Client: Which surface does this antibody Fv cover on its target, an integral membrane protein from Kineococcus radiotolerans?
The target, possibly one domain of the protein, is: MEPIHLARILALVNTALDGLVVGLGQRTYDLPGRGRRLAAQCGVAFAAGAVMAAADAVWDAATRDRTAPVDPDVIPAHESSLAIGHLVLSTACLPVWWFGRGLPERMRRGGNPRPNRTLALPLGLAYAAGAAPLWWAHARRRTDALTP
The starting design is: VH: EVKLHQSGAELVNPGASVKISCKAPGYSSTSKYTEWVKQRPGHGLEWIGEIYTTFGLTNYNEKFKDKATFTADTSSNTAYMQLSSLTSDDSAVYYCAKGPNFYWGQGTTVTVSS VL: DIELTQSPSSMYASLGERVTITCKASQDINNFVNWFQQKPGKSPKTLIYHASKLLDGVPSRFSGSGSGQDYSLIISSLEFEDMGIYYCLQNKQLPLTFGGGTKLELK

Modelled complex:
């Protein structure tokens, strides 16, 4: 398989994981009690982290023979760009959260017993749509970093 | 400058075990393979094996599979090799390196008293 | 296991001389060859990976060539600092294997 095709498959997986973390995270706010909610949020984060680490292991195994020796103190530019992009995306989401924080209660008063469950898919998909270009650019850049 | 830091020299008795550490400074986005290599005087370099530190997945040279055990601690960015049942043939300099194209540590001398 | 045979095991060369060190594999290794330099009392240092690709910071007088089973490290004009032992490594299949080394000494 050509490295760019594998990188794009992994980018789709990671985009979907970003959306799932947001969507499932939203859903946890319908859980009773702070302890149960925190446990669910930690479980979601752990599971997503494990899948992302496995995707990296697949990439590392498939590209093992094309990786240049790299100074371990240097962060690759494509990883820094991805991290900055996620920071920007998360920061851009703060106003949406702040101005939307009353929406679940309004939905409850309107008869919806689980408003955070209803919001989970739209918010997950919206976040995934914002994250998709970050992962797609990362896929190209990590492939370009391989030795020809 | 040496970027991988290995633990200091060891003088040990026959039959004992020793654990060598290999700390990579910085973050873990570099190669996650840590290679282990033995160098004896007059015998050149021998590959002992490797560990993919994220999942602790190991590949051992069959020659060393009953001698060496690899572990890793991703939170401290440190890989370990334990050598067991030491004999005089285990006296050597042991290197770690970031694989697959080898970015070498400074080496750890192990001396098994005869 | 893939066996690497380095030649010569040791050699003398004069400053400015072109030096060639060879590494012959027991089977096709498809350019998965690294070259290392080890100076006395030091750890090995990677010079070349993937048969011919020079690491950043390695002097341009070093080069690698070859294909299939036969590979060479070439020093175009020997300098005093180039003394030491040179090793090849195959990275095509596990277990990874090294050549026996070539000791390079000043004539």
């Amino acid at each position: 398989m050509e490295p760019i095709h594998l990188a794009r498959i992994l980018a789709l997986v990671n985009t979907a994981l970003d959306g799932l973390v947001v969507g499932l995270g939203q859903r946890t706010y319908d859980l009773p009690g702070r302890g149960r909610r925190l446990a669910a949020q930690c479980g979601v984060a752990f599971a997503a982290g494990a899948v992302m680490a496995a995707a990296d292991a697949v990439w590392d195994a498939a590209t093992r023979d094309r990786t240049a020796p790299v100074d371990p103190d240097v962060i690759p530019a494509h990883e820094s760009s991805l991290a900055i992009g996620h920071l920007v995306l998360s920061t851009a989401c703060l106003p949406v959260w702040w101005f939307g924080r009353g929406l679940p209660e309004r939905m409850r008063r309107g008869g919806n017993p689980r408003p955070n469950r209803t919001l989970a898919l739209p918010l997950g998909l919206a976040y995934a749509a914002g994250a998709a270009p970050l992962w797609w650019a990362h896929a190209r850049r990590r492939t370009d970093a391989l030795t020809p | 400058e040496v970027k991988l830091h290995q633990s200091g020299a060891e003088l040990v008795n026959p039959g004992a075990s020793v654990k060598i550490s290999c700390k990579a400074p910085g973050y873990s986005s570099t190669s996650k393979y840590t290679e282990w290599v033995k160098q004896r005087p007059g015998h050149g370099l021998e590959w002992i094996g490797e560990i993919y530190t994220t999942f602790g997945l190991t590949n051992y040279n069959e020659k060393f599979k009953d001698k060496a055990t690899f572990t890793a601690d991703t939170s401290s960015n440190t890989a370990y090799m334990q050598l067991s049942s030491l004999t005089s043939d285990d006296s050597a300099v042991y290197y770690c390196a970031k694989g697959p194209n080898f970015y070498w540590g400074q080496g750890t001398t192990v001396t098994v008293s005869s | 296991d893939i066996e690497l045979t380095q030649s010569p095991s040791s050699m003398y060369a004069s400053l400015g001389e072109r030096v060639t060190i060879t590494c012959k594999a027991s089977q096709d290794i498809n350019n998965f060859v690294n070259w290392f330099q080890q100076k006395p009392g030091k750890s090995p240092k990677t010079l070349i990976y993937h048969a011919s690709k020079l690491l950043d910071g390695v002097p341009s007088r070093f080069s690698g060539s070859g294909s299939g089973q036969d590979y060479s490290l070439i020093i175009s004009s020997l300098e005093f600092e180039d003394m030491g032992i040179y090793y090849c490594l195959q990275n095509k299949q596990l277990p990874l294997t090294f050549g026996g080394g070539t000791k390079l000494e000043l004539k």

Consultant: It covers a helix running from small alanines into charged residues, and the proline-rich loop that follows. Numbering is sequential along each chain. All structures and outcomes here are computational predictions of the interface, not measurements.

Client: VH Gly99, in CDR-H3, has no steady target contact. How does Gly99 to Ala look for binding?

Consultant: Very poor; predicted binding deteriorates sharply, and no reliable pose emerges. The loop may need glycine's backbone freedom or lack of bulk.

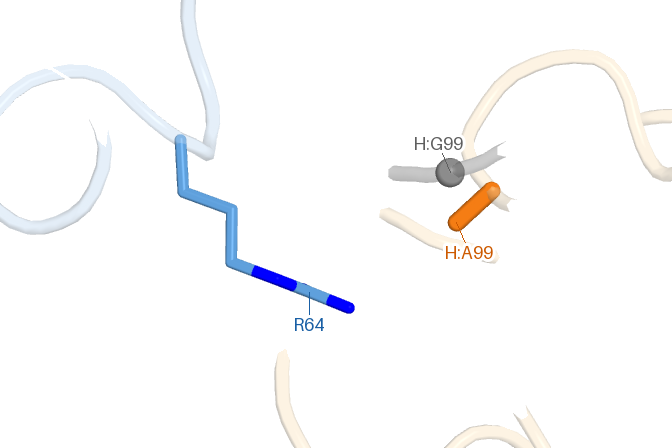
VH Gly99 to Ala near target Arg64, with the old side chain gray, the new one orange and target residues blue. In every panel, a dashed line is a polar contact in that particular model; the discussion ignores those that don't recur across predictions.

Client: VH Thr54, in CDR-H2, grazes target Ala53. How does Thr54 to Phe rank against the template, our best design so far?

Consultant: Below it in predicted binding, with an uncertain pose. A large ring may not fit beside the helix.

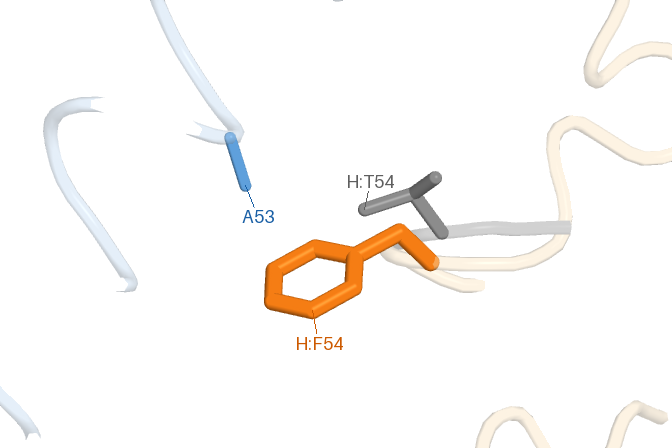
VH Thr54 to Phe near target Ala53.

Client: VH Ser29, in CDR-H1, brushes target Pro76, and VH Tyr103, in CDR-H3, rests on Pro72. What is expected of Ser29 to Pro with Tyr103 to Leu?

Consultant: Probably greatly diminished binding, with no dependable pose. Proline could distort CDR-H1, and leucine gives up a ring against proline, but their effects cannot be separated.

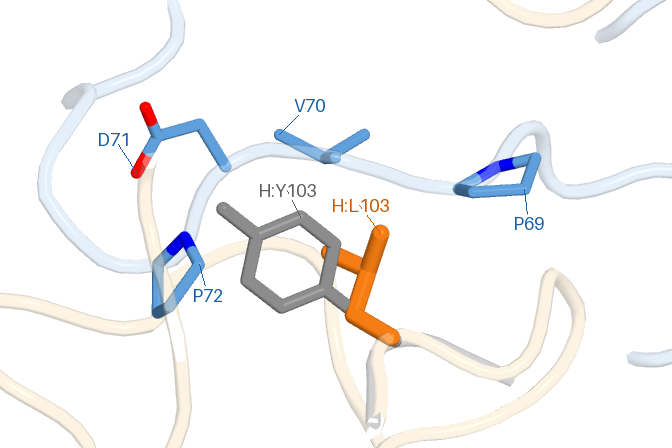
VH Tyr103 to Leu, overlaid on the template's pose, with target Pro69, Val70, Asp71 and Pro72.

Client: Back at VH Thr54, with its light touch on Ala53, would Thr54 to Asp make a stronger or weaker binder?

Consultant: Weaker, by prediction, and the pose is again unresolved. Since both phenylalanine and aspartate lose ground, this spot may prefer something small and uncharged.

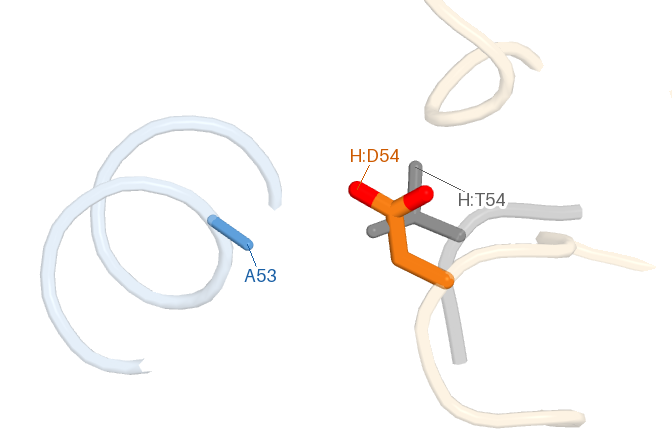
VH Thr54 to Asp near target Ala53.

Client: Neither VH Phe102, in CDR-H3, nor VL Gln93, in CDR-L3, steadily touches the target. Does Phe102 to Tyr with Gln93 to Glu weaken or strengthen the grip?

Consultant: It strengthens the modelled grip, and this design becomes the template. Tyr102 hydrogen-bonds to the target's Thr67 backbone and packs on Pro69, contacts that VH Asn101 gives up. VH Tyr103 gains a hydrogen bond to the Asp71 backbone, while VH Pro100 leaves Arg64. Glu93 makes no steady contact, so the added hydroxyl is a plausible cause, but neither substitution is assessed alone.

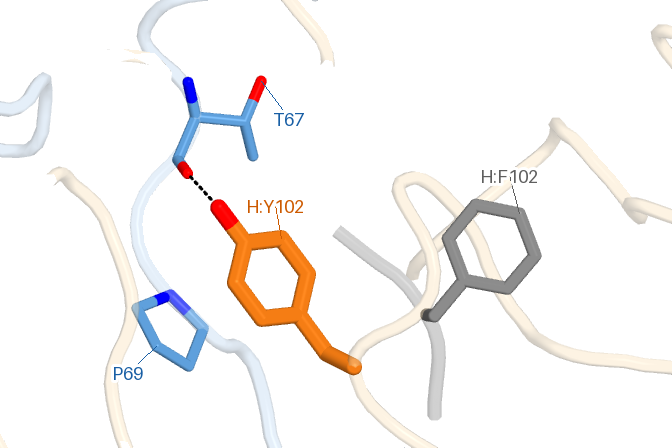
VH Phe102 to Tyr with target Thr67 and Pro69.

Client: VH Ser28, in CDR-H1, just reaches target Pro72. How does Ser28 to Lys look?

Consultant: Poor; predicted binding deteriorates. The lysine finds no lasting partner despite the nearby target aspartates, although VH Lys32 gains a salt bridge to Asp56. The contacts do not explain the loss.

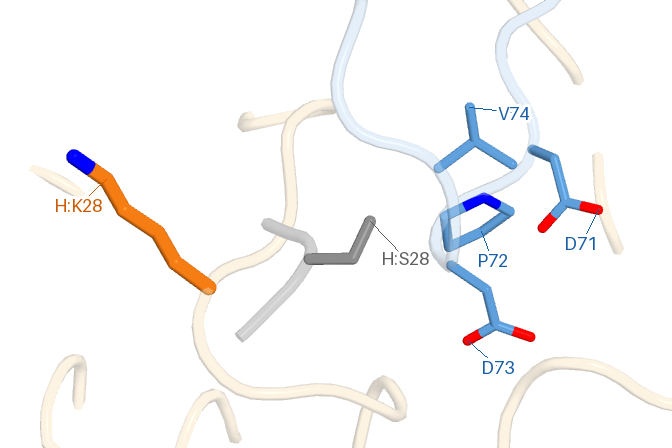
VH Ser28 to Lys near target Asp71, Pro72, Asp73 and Val74.

Client: VL Tyr49, a framework residue, lies against target Pro69 and Thr147. Where does Tyr49 to Arg rank?

Consultant: Far below the template in predicted binding, without a credible pose. A flexible, charged chain is probably a poor replacement for a flat ring against proline.

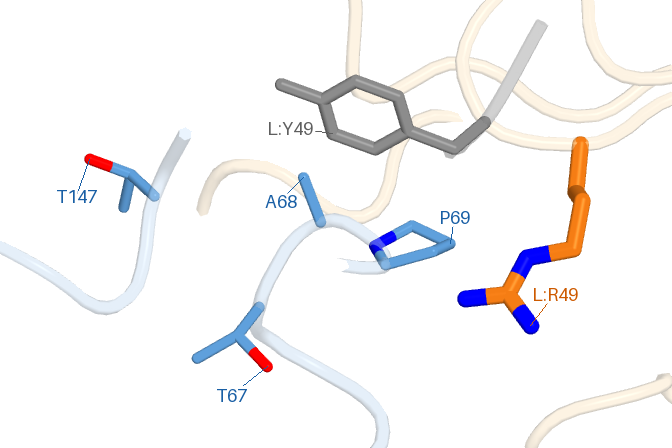
VL Tyr49 to Arg near target Thr67, Ala68, Pro69 and Thr147.

Client: VH Phe55, in CDR-H2, covers target Ala53, Ala54 and Ala57. What is expected of Phe55 to Lys?

Consultant: Probably much diminished binding; the complex has no well-defined pose. Those alanines form a nonpolar patch that likely welcomes a ring and offers nothing to offset a charge.

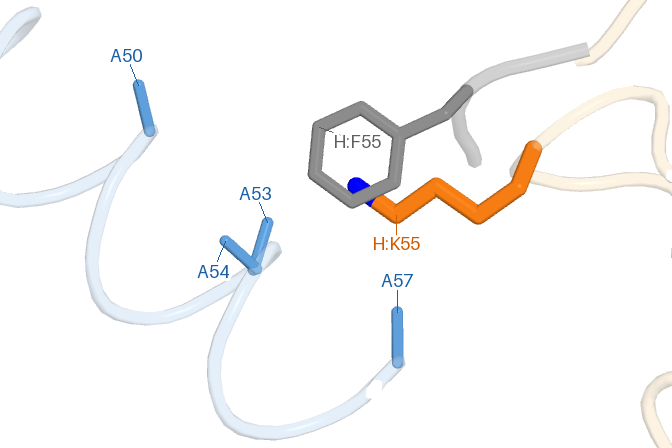
VH Phe55 to Lys near target Ala50, Ala53, Ala54 and Ala57.

Client: Returning to VL Tyr49, on Pro69 and Thr147, would Tyr49 to Asn be stronger or weaker?

Consultant: Much weaker in the prediction, with no trustworthy placement. Asparagine is neutral, so the trouble here seems to go beyond charge, perhaps to the missing ring.

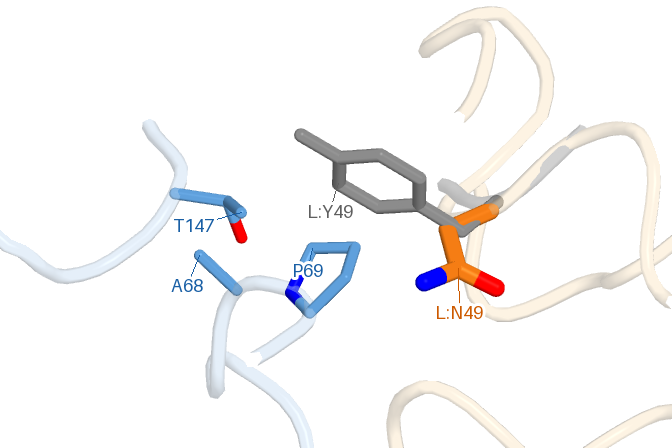
VL Tyr49 to Asn, overlaid on the template's pose, with target Ala68, Pro69 and Thr147.

Client: And at that same contact, does VL Tyr49 to Phe weaken or strengthen the grip?

Consultant: It weakens the computed grip, though less than arginine or asparagine. Phenylalanine keeps both contacts, and VH Tyr33 gains packing on Arg64, but VH Tyr102 loses its hydrogen bond to Thr67. I infer that the ring provides the packing while the hydroxyl helps organize the neighboring interface.

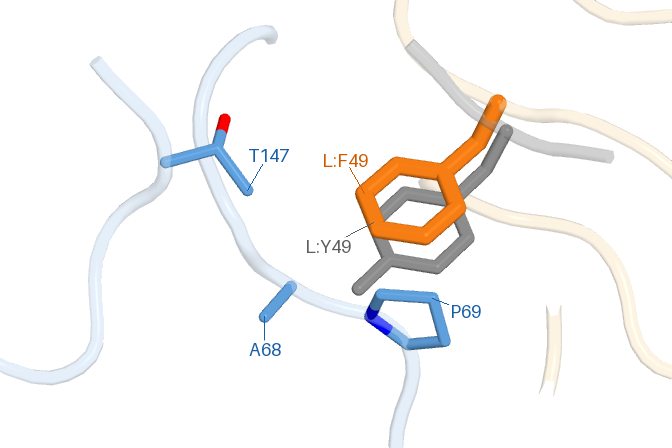
VL Tyr49 to Phe with target Ala68, Pro69 and Thr147.

Client: VL Leu94, in CDR-L3, skims target Arg64. How does Leu94 to Arg look?

Consultant: Promising: predicted binding improves, and this becomes the template. Arg94 forms a salt bridge with target Asp65 and packs along Arg64, despite their like charges. VH Tyr33 gains packing on Ala61 and Arg64, while VH Glu35 loses its salt bridge to Arg64 and VH Tyr52 its hydrogen bond to the Ala57 backbone. The new charge pair and packing apparently outweigh those costs.

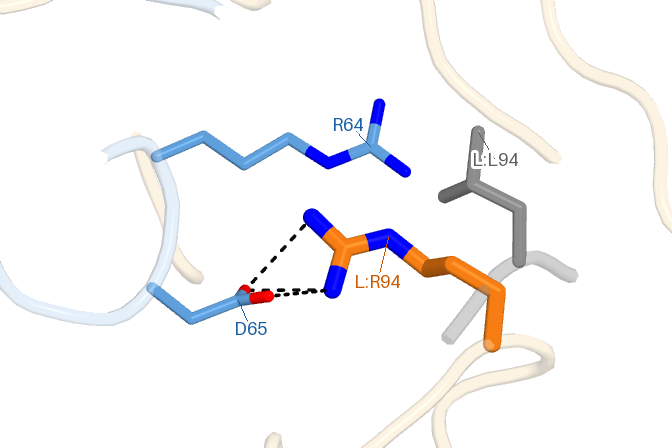
VL Leu94 to Arg with target Arg64 and Asp65.

Client: VH Tyr52, in CDR-H2, packs against target Ala57 and Asp60 and hydrogen-bonds to Asp60. Where does Tyr52 to Arg rank?

Consultant: Far below the template in modelled binding, with no settled pose. Arginine could in principle pair with Asp60, but VH Lys32 already does so in the starting design, and the ring's fit against the helix probably matters more.

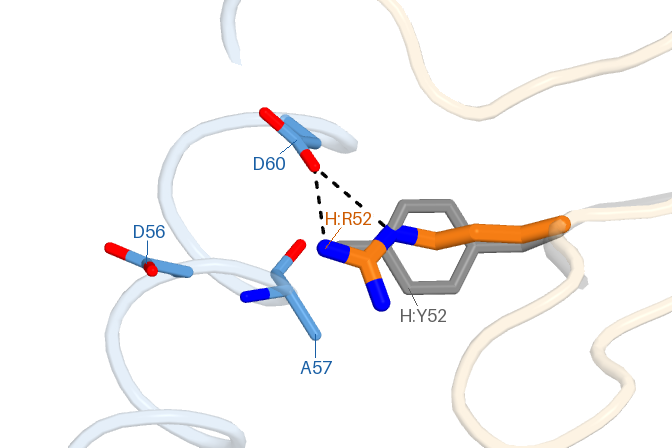
VH Tyr52 to Arg near target Asp56, Ala57 and Asp60.

Client: VL Asn91, in CDR-L3, has only a marginal contact with target Asp65. What is expected of Asn91 to His?

Consultant: Probably improved binding, making this the template. His91 both hydrogen-bonds to Asp65 and packs against it, and VH Tyr102 adds packing on Thr67. The larger side chain seems to close a gap that asparagine leaves.

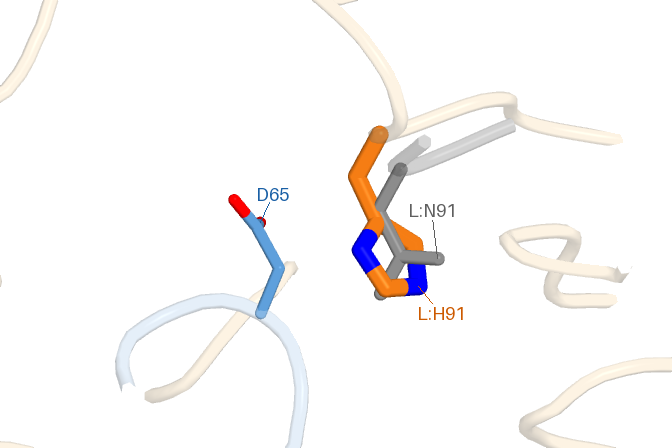
VL Asn91 to His with target Asp65.

Client: VL Val33, in CDR-L1, has no consistent target contact. Would Val33 to Leu be stronger or weaker?

Consultant: Neither; predicted binding is comparable, and the template stays. Leucine makes no steady contact either, which fits a conservative change away from the target.

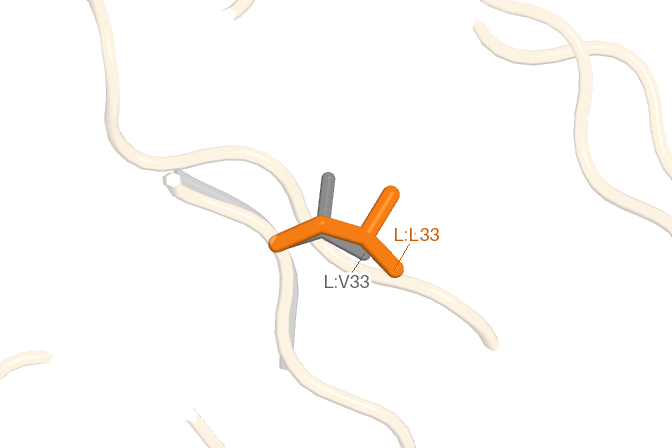
VL Val33 to Leu, with no target residue close enough to be drawn.

Client: Which design is best overall?

Consultant: The one combining VH Phe102 to Tyr with VL Gln93 to Glu, Leu94 to Arg and Asn91 to His. It is predicted to bind far better than the start, with moderate confidence in its interface.
Its sequence is: VH: EVKLHQSGAELVNPGASVKISCKAPGYSSTSKYTEWVKQRPGHGLEWIGEIYTTFGLTNYNEKFKDKATFTADTSSNTAYMQLSSLTSDDSAVYYCAKGPNYYWGQGTTVTVSS VL: DIELTQSPSSMYASLGERVTITCKASQDINNFVNWFQQKPGKSPKTLIYHASKLLDGVPSRFSGSGSGQDYSLIISSLEFEDMGIYYCLQHKERPLTFGGGTKLELK

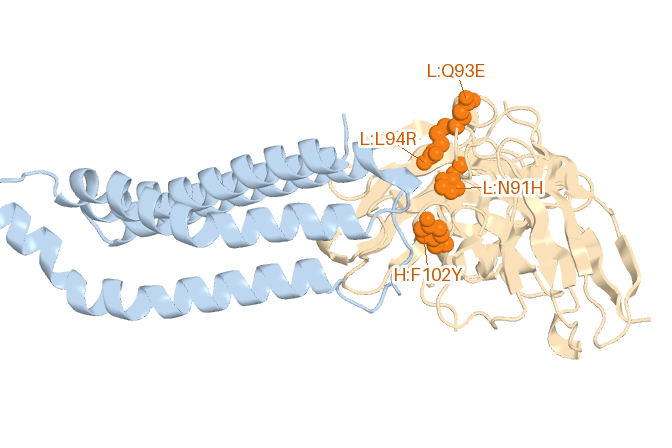
The whole final complex, with the target pale blue, the binder pale orange and side chains that differ from the start as orange spheres.

Client: What does this target want from a binder?

Consultant: The predictions favor aromatic rings along the helix and loop: VH Phe55 on the alanine patch, VH Tyr52 against Ala57 and Asp60, and VL Tyr49, hydroxyl included, against Pro69. VH Tyr102 and Tyr103 combine packing with hydrogen bonds to the loop's backbone, though neither is changed alone. The helix's charges suit matched partners: VH Lys32 for Asp60, VH Glu50 for Arg64, and VL Arg94 and His91 for Asp65.

They argue against trading the rings at VH 52, VH 55 or VL 49 for positive charges, placing bulk or an acid at VH 54, putting lysine at VH 28, or enlarging VH Gly99, which appears important even without a steady target contact.